Target, UPF0250 protein IMCC3088_1564 from Pseudomonadota: MSQPEPPKIEFPCDYPVKILGRQCDHFETTIFEIVETHAPGFDRAQISRKVSREGTFCSLTITITATGEPQLAAMHQALMDSGLVNMVI

Starting nanobody (VHH): EVQLVESGGGLVQPGGSLRLSCAASGFTIEGYAIAWFRQAPGKEREGVSGIVAFDGPTYYADSVKGRFTISSDNAKNTVYLQMNSLRPEDTAVYYCARVNSFRYWDLSTSGVDYWGKGTLVTVSS

Modelled complex:
């Protein structure tokens, strides 16, 4: 089904964003700057971070306060445009 | 060059099983999300199942939950779709896809950056 009705999300809400990309020294710093721009004030102490067994990939899960679809769409685009991110969930 | 090559399609009776394979080359599946889509004659391509190969979250369309299982073998750079309890309604060309945007609940085609060629599954008496 190519165009199902999207799930209802009541904004504002806590939204766990998962960001996956290649591990590098500035990966986290770059991602945090982008997320702060689009969702100011997220709690950096509560970020979940995973690195693949061989150290090639890094996954960050950041819970933000989502205020609407335009915010999420803009943030997803900025993350993809960084050149460091393979996927945003 | 990024390629996704599906195999394992064929003709099967209702209630039967098939296992589809998606062999990836030109990238490492562990760094991405891989999904299966399908397109029946006269219908739009629809999401079936998806996996984040790195850390394992999986997604299934409601119509296939409990019958289909997606998995990956990262050492072989391959994703599988085990299809059990097949019904005539499952008849379609099945496509493997690499997904770069996989937002909440939605296995839409808008997040696909590479498609495989497809493999035909026919469920018929």
């Amino acid at each position: 089904m190519s165009q199902p009705e999207p799930p209802k999300i009541e904004f504002p809400c806590d939204y766990p964003v998962k960001i996956l990309g290649r591990q590098c020294d500035h990966f986290e710093t770059t991602i945090f700057e982008i997320v702060e721009t689009h969702a100011p004030g997220f709690d950096r102490a509560q970020i979940s971070r995973k690195v693949s067994r061989e150290g090639t990939f890094c996954s960050l899960t950041i819970t933000i306060t989502a205020t609407g679809e335009p915010q999420l769409a803009a943030m997803h685009q900025a993350l993809m445009d960084s050149g460091l991110v393979n996927m945003v969930i | 060059e990024v390629q996704l090559v599906e195999s394992g399609g064929g003709l099967v009776q209702p209630g039967g099983s098939l296992r589809l394979s998606c062999a990836a080359s030109g990238f490492t599946i562990e760094g991405y999300a891989i999904a299966w889509f399908r397109q029946a004659p006269g219908k739009e391509r629809e999401g079936v199942s998806g996996i984040v190969a790195f850390d394992g979250p999986t997604y299934y369309a409601d119509s296939v939950k409990g019958r289909f299982t997606i998995s990956s073998d990262n050492a072989k750079n391959t994703v599988y779709l085990q299809m059990n309890s097949l019904r005539p309604e499952d008849t379609a060309v099945y496509y493997c896809a690499r997904v770069n945007s996989f937002r909440y609940w939605d296995l839409s085609t808008s997040g696909v950056d590479y498609w495989g060629k497809g493999t035909l599954v026919t469920v018929s008496s």

The nanobody's CDR1 and CDR2 lie against the target's strands, around Lys18, Leu20, Phe57, Asn86 and Met87. CDR3 runs beside the target strand carrying Val88 and Ile89 and reaches the helix bearing Glu69, His76 and Met80. Residues are numbered sequentially along each chain, not by an antibody scheme.

All structures and binding effects here, however plausible, are computed rather than measured. Each mutant is built on and compared with the current lead, initially the starting nanobody.

## Mutant 1: position 59

Tyr59→Phe in CDR2 leaves predicted affinity essentially unchanged. Either ring only grazes target Ile89, so the hydroxyl seems to contribute little. Nearby, binder Asp55 gains a hydrogen bond to target Ser59, but the substitution is not kept.

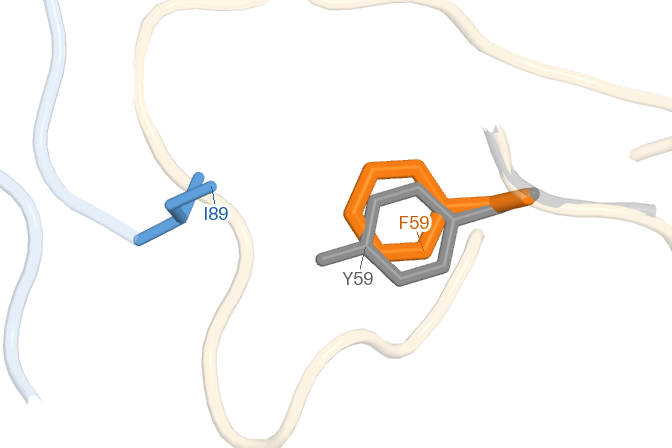
Tyr59→Phe beside target Ile89, with the old side chain gray, the new one orange and target residues blue. The close-ups each come from a single predicted structure, whose polar contacts are dashed; the text follows the consensus of the predictions, so the two can differ.

## Mutant 2: position 99

Val99→Ile in CDR3 is predicted to bind about as well as the current lead. Valine just brushes target Met87, and the larger isoleucine finds no lasting contact, suggesting a peripheral position. Valine stays.

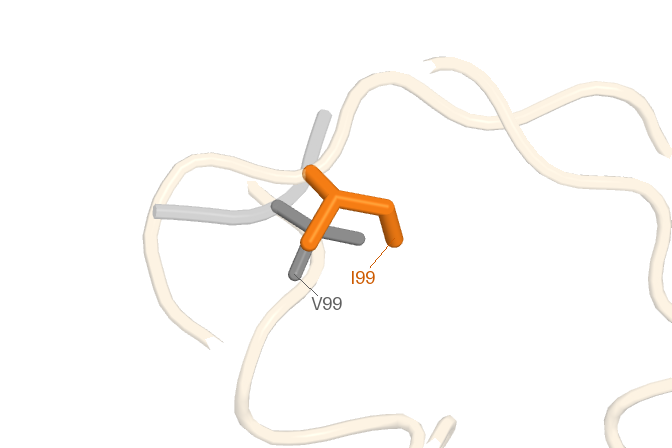
Val99→Ile, with no target residue close enough to be drawn.

## Mutant 3: position 33

Ala33→Val in CDR1 is expected to have little effect on affinity. Both side chains rest on target Met87, but binder Val52 loses its own contact with that methionine. The extra bulk may simply trade one hydrophobic contact for another, and alanine is retained.

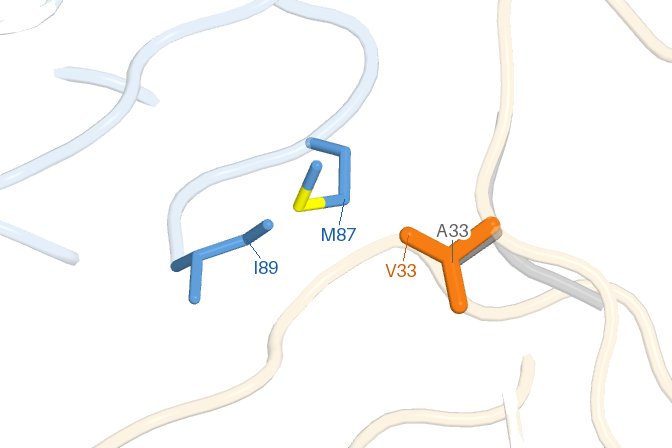
Ala33→Val near target Met87 and Ile89.

## Mutant 4: position 32

With Tyr32→Leu in CDR1, predicted affinity decreases. Tyrosine lies against target Asn86, whereas the mutant cannot be placed reliably on the target. Leucine has neither the flat ring nor the hydroxyl, either of which could suit a polar amide neighbor. It is dropped.

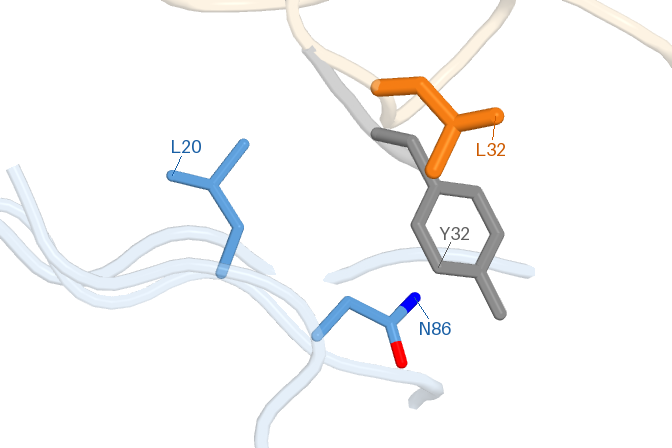
Tyr32→Leu near target Leu20 and Asn86.

## Mutant 5: position 32

Tyr32→Thr gives a poorer predicted binder, also without a dependable binding mode. Threonine offers a hydroxyl, but on a much shorter side chain. Together with the leucine result, this suggests that tyrosine's reach or aromatic surface matters beside target Asn86, and tyrosine stays.

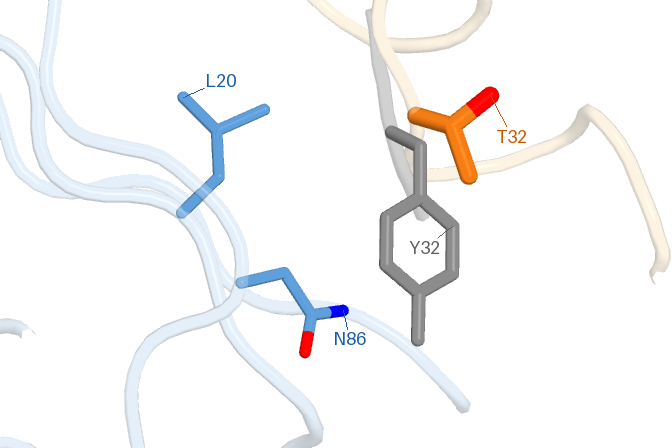
Tyr32→Thr near target Leu20 and Asn86.

## Mutant 6: positions 30 and 101

Glu30→Leu/Ser101→Ile is predicted to bind far worse. In the current lead, Glu30 leans on target Phe57 and Ser101 lightly touches target His76 and Val88. The mutant's placement is too uncertain to interpret, so this comparison cannot assign the loss to either substitution. Both are discarded.

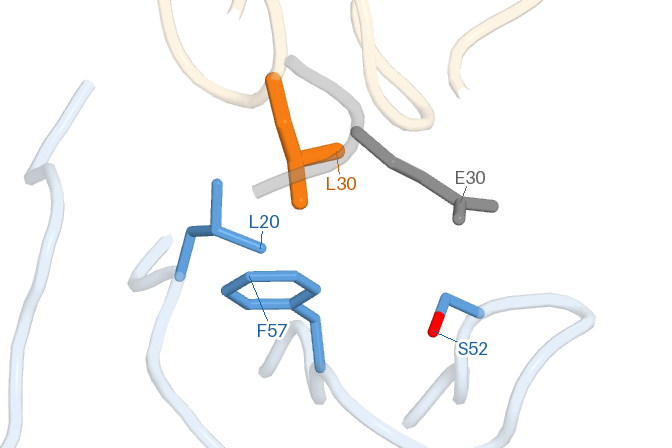
Glu30→Leu near target Leu20, Ser52 and Phe57.

## Mutant 7: position 101

For Ser101→Gly in CDR3, predicted affinity holds about level. Where serine makes only glancing contact, the glycine backbone hydrogen-bonds to target His76 and to the backbone of target Asn86. Binder Asp55 also gains a bond to target Ser59.

However, binder Phe102 leaves target Ile89, and binder Tyr104 loses its packing on target Ile9 and its bond to Glu69. The gains and losses may cancel, and serine is kept.

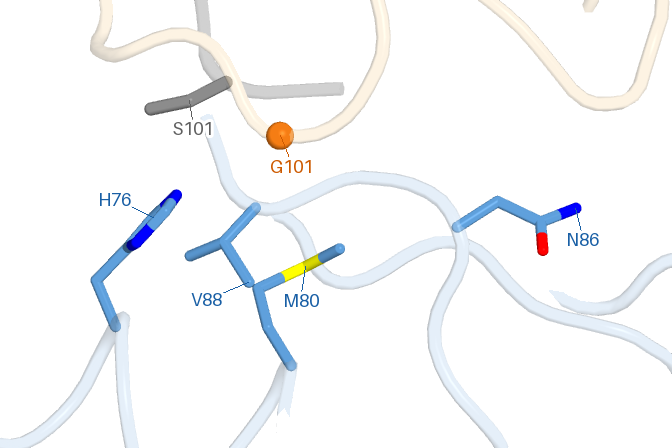
Ser101→Gly among target His76, Met80, Asn86 and Val88.

## Mutant 8: positions 54 and 103

Phe54→Trp/Arg103→Asp is expected to reduce affinity. Phe54 covers a broad target patch formed by Leu20, Lys50 to Ser52 and Phe57 to Ser59, while Arg103 forms a salt bridge with target Glu69 and rests on His76.

The mutant has no trustworthy modelled position. Tryptophan might crowd the patch and aspartate might repel Glu69, but their effects cannot be separated. Neither is kept.

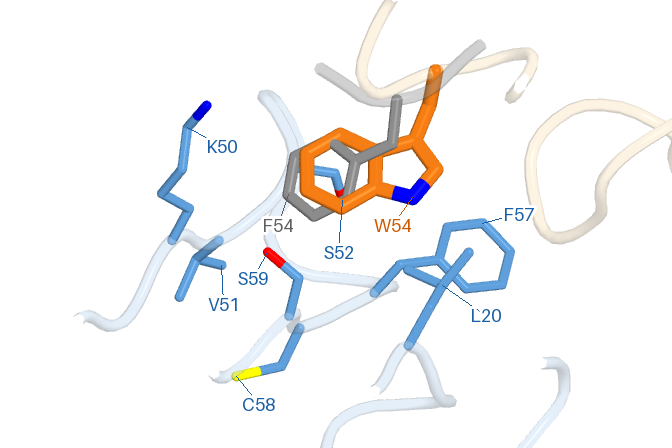
Phe54→Trp by target Leu20, Lys50 to Ser52 and Phe57 to Ser59.

## Mutant 9: position 100

With Asn100→Thr in CDR3, predicted affinity increases. Threonine preserves the packing on target Met80 and adds a main-chain hydrogen bond with target Val88. Further along the loop, Arg103 now also packs against target Glu69, and Trp105 against target Ile89.

Threonine's branched side chain favors an extended backbone, which may help CDR3 pair with the target strand. This mutant becomes the current lead.

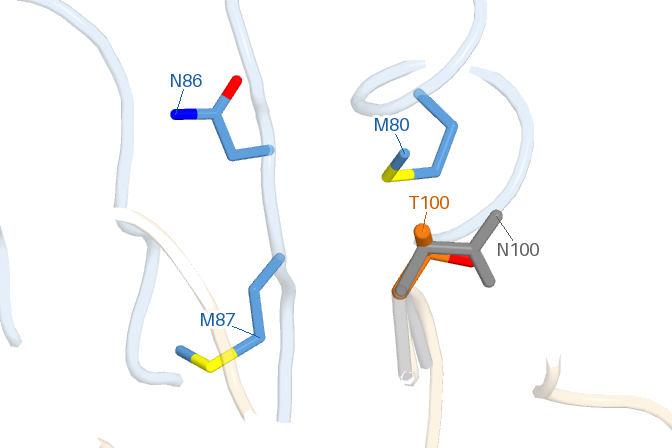
Asn100→Thr near target Met80, Asn86 and Met87.

## Mutant 10: positions 30 and 31

Glu30→Ser/Gly31→Asn in CDR1 is a much poorer predicted binder. Beforehand, Glu30 contacts target Phe57 and the Gly31 backbone hydrogen-bonds to target Asn86; afterwards, no reliable arrangement emerges. Shortening residue 30 or restricting the backbone at 31 could each contribute. The pair is rejected.

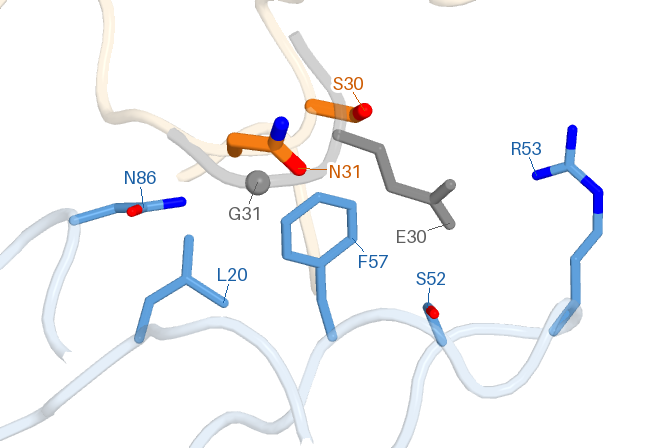
Glu30→Ser/Gly31→Asn near target Leu20, Ser52, Arg53, Phe57 and Asn86.

## Mutant 11: position 102

Phe102→Leu in CDR3 is expected to enhance affinity. Leucine keeps the backbone hydrogen bond with target Val88 and packs against target Ile89, which phenylalanine does not do in the current lead. The smaller aliphatic side chain may fit more comfortably here.

Binder Ala33 loses contact with target Met87 and binder Ser101 loses a hydrogen bond to target His76, so contacts only partly explain the gain. Leu102 joins Thr100 in the current lead.

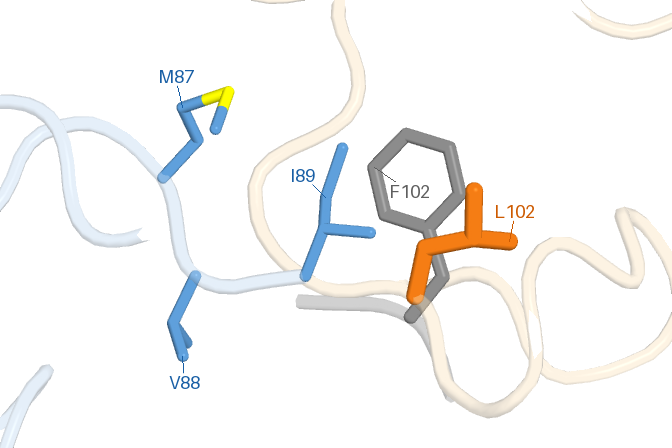
Phe102→Leu beside target Met87, Val88 and Ile89.

## Mutant 12: position 31

Gly31→Glu is predicted to bind worse. Glutamate still hydrogen-bonds to target Asn86, as the glycine backbone does, and adds a salt bridge with target Arg22 and packing on Phe57. Binder Ala33 regains target Met87, while binder Thr28 and Asp106 lose contact with target Phe57 and Pro6, respectively.

These contacts do not readily explain the decline. The loop may need glycine's small size or backbone freedom, and glycine is retained.

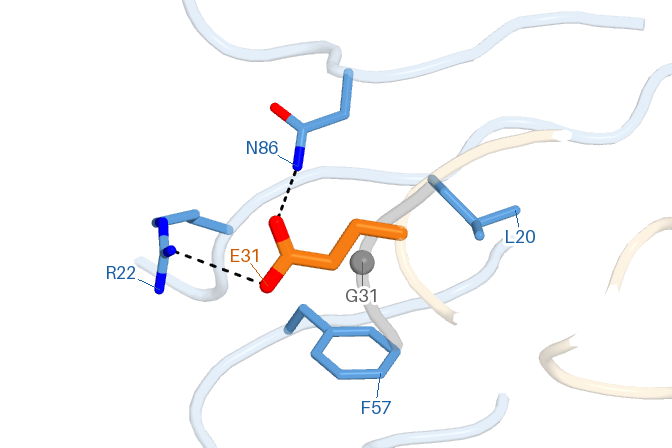
Gly31→Glu among target Leu20, Arg22, Phe57 and Asn86.

## Mutant 13: positions 57 and 104

Pro57→Asp/Tyr104→Arg yields a better predicted binder. In CDR2, proline scarcely reaches target Lys18, whereas aspartate forms a salt bridge with it. In CDR3, arginine keeps tyrosine's packing on target Ile9 and Tyr15 and the backbone bond to Tyr15, but gives up contacts with target Phe11 and Leu72 and a hydrogen bond to Glu69.

Elsewhere, binder Ser101 recovers its bond to target His76, and Arg103 reaches target Ile9. Binder Asp55 loses a salt bridge with target Lys50, and Leu102 slips off target Ile89. The new charge pair is a plausible source of the gain, but neither substitution is tested alone. Both enter the current lead.

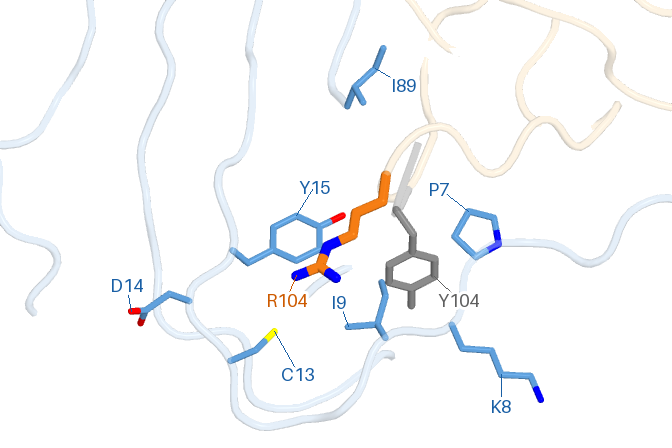
Tyr104→Arg near target Pro7 to Ile9, Cys13 to Tyr15 and Ile89.

## Mutant 14: positions 30 and 106

Glu30→Leu/Asp106→Tyr makes no clear difference to predicted affinity. Leucine contacts target Phe57 as glutamate does, and tyrosine packs on target Pro6 and Pro7, which aspartate only skims. Binder Leu102 regains target Ile89 while Arg103 loses target Ile9.

Leu30 appears tolerated here, which casts suspicion on Ile101 in mutant 6, although the backgrounds differ. The current lead stands.

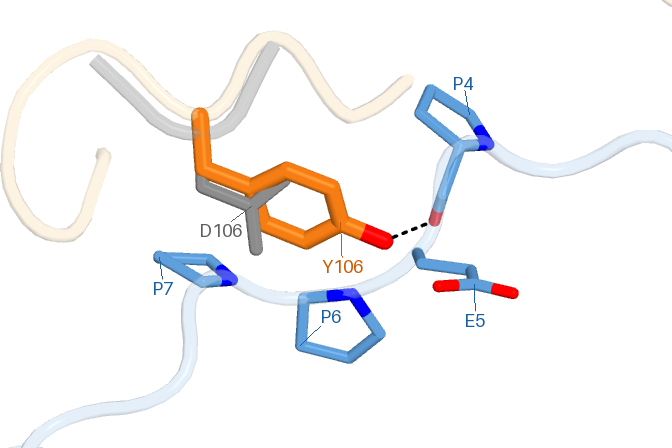
Asp106→Tyr beside target Pro4, Glu5, Pro6 and Pro7.

## Mutant 15: position 103

With Arg103→Gly, predicted affinity decreases sharply. Arginine lays its long side chain against target Ile9, Leu72, Ala73 and His76 and pairs its charge with Glu69; glycine makes no stable contact.

Although binder Leu102 regains target Ile89, it loses its backbone bond with target Val88. Binder Arg104 likewise loses its bond to target Tyr15, and Trp105 its packing on target Ile89. Arg103 therefore seems to anchor much of CDR3, and it stays.

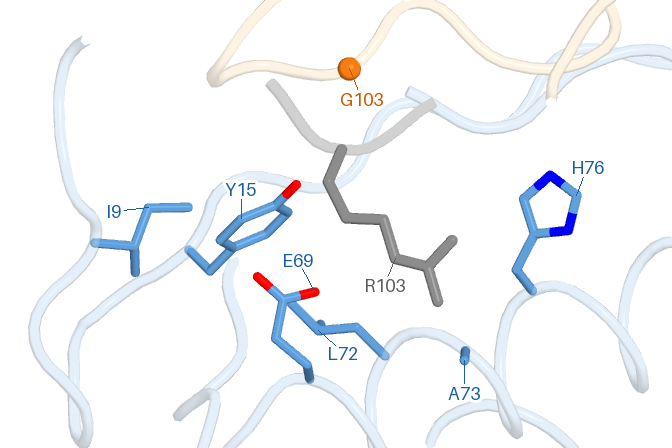
Arg103→Gly among target Ile9, Tyr15, Glu69, Leu72, Ala73 and His76.

## Mutant 16: positions 102 and 106

Leu102→Tyr/Asp106→Tyr is expected to bind much like the current lead. Tyr102 preserves the backbone bond with target Val88 and adds contact with Ile89. Tyr106 again covers target Pro6 and Pro7, and binder Arg103 again loses target Ile9.

An aromatic residue can apparently fit at 102 in this setting, so size alone may not explain leucine's earlier advantage. Neither substitution is adopted.

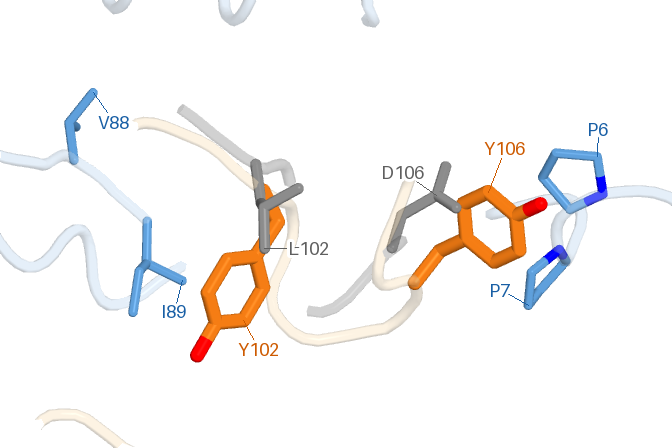
Leu102→Tyr/Asp106→Tyr near target Pro6, Pro7, Val88 and Ile89.

## Mutant 17: position 55

Asp55→Trp in CDR2 is expected to reduce affinity greatly. Aspartate's salt bridge with target Lys18 gives way to packing on target Lys18, Leu20, Ser59, Met87 and Ile89, plus a hydrogen bond to Ser59.

The nanobody also shifts on the target. Binder Thr100 gains a backbone bond to target His76, while Ser101 exchanges its bond to that histidine for packing. Binder Arg103 loses target Ile9, and Arg104 its backbone bond to target Tyr15. The lost charge pair and displaced CDR3 probably outweigh the added surface, and aspartate is kept.

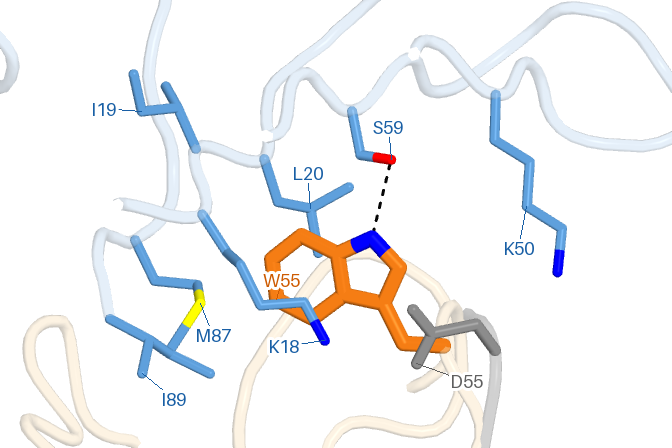
Asp55→Trp among target Lys18, Ile19, Leu20, Lys50, Ser59, Met87 and Ile89.

## The resulting design

The best design overall is mutant 13, carrying Pro57→Asp/Asn100→Thr/Phe102→Leu/Tyr104→Arg. It is predicted to bind far better than the starting nanobody, with moderate confidence in the modelled interface.

Final sequence: EVQLVESGGGLVQPGGSLRLSCAASGFTIEGYAIAWFRQAPGKEREGVSGIVAFDGDTYYADSVKGRFTISSDNAKNTVYLQMNSLRPEDTAVYYCARVTSLRRWDLSTSGVDYWGKGTLVTVSS

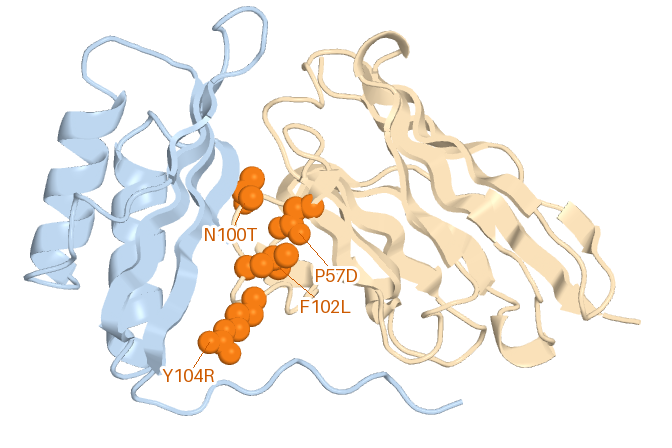
The whole final complex, with the target pale blue, the binder pale orange and side chains that differ from the start as orange spheres.

## What the predictions favor

In CDR3, the predictions favor backbone pairing with target Val88, supported by threonine at 100 and leucine at 102. Binder position 103 calls for a long, positive side chain that lies along the helix and meets target Glu69. Arginine at 104 is compatible with packing on target Ile9 and Tyr15, though its own contribution is unresolved.

In CDR2, the favored arrangement has Phe54 on the patch around target Leu20 and Phe57, with aspartates at 55 and 57 facing target Lys18. The evidence is firmer for Asp55, since positions 54 and 57 change only in double mutants. In CDR1, Gly31 and Tyr32 are preferred beside target Asn86.

The changes to avoid are removing the side chain at binder position 103, putting a bulky aromatic at 55, adding a side chain at 31 and shrinking the tyrosine at 32. Conservative substitutions at binder positions 33, 59 and 99 offer no predicted benefit, and neither do the pairs that extend packing onto target Pro6 and Pro7. Added contact is a poor guide here, and preserving the charge pairs and backbone hydrogen bonds appears to matter more.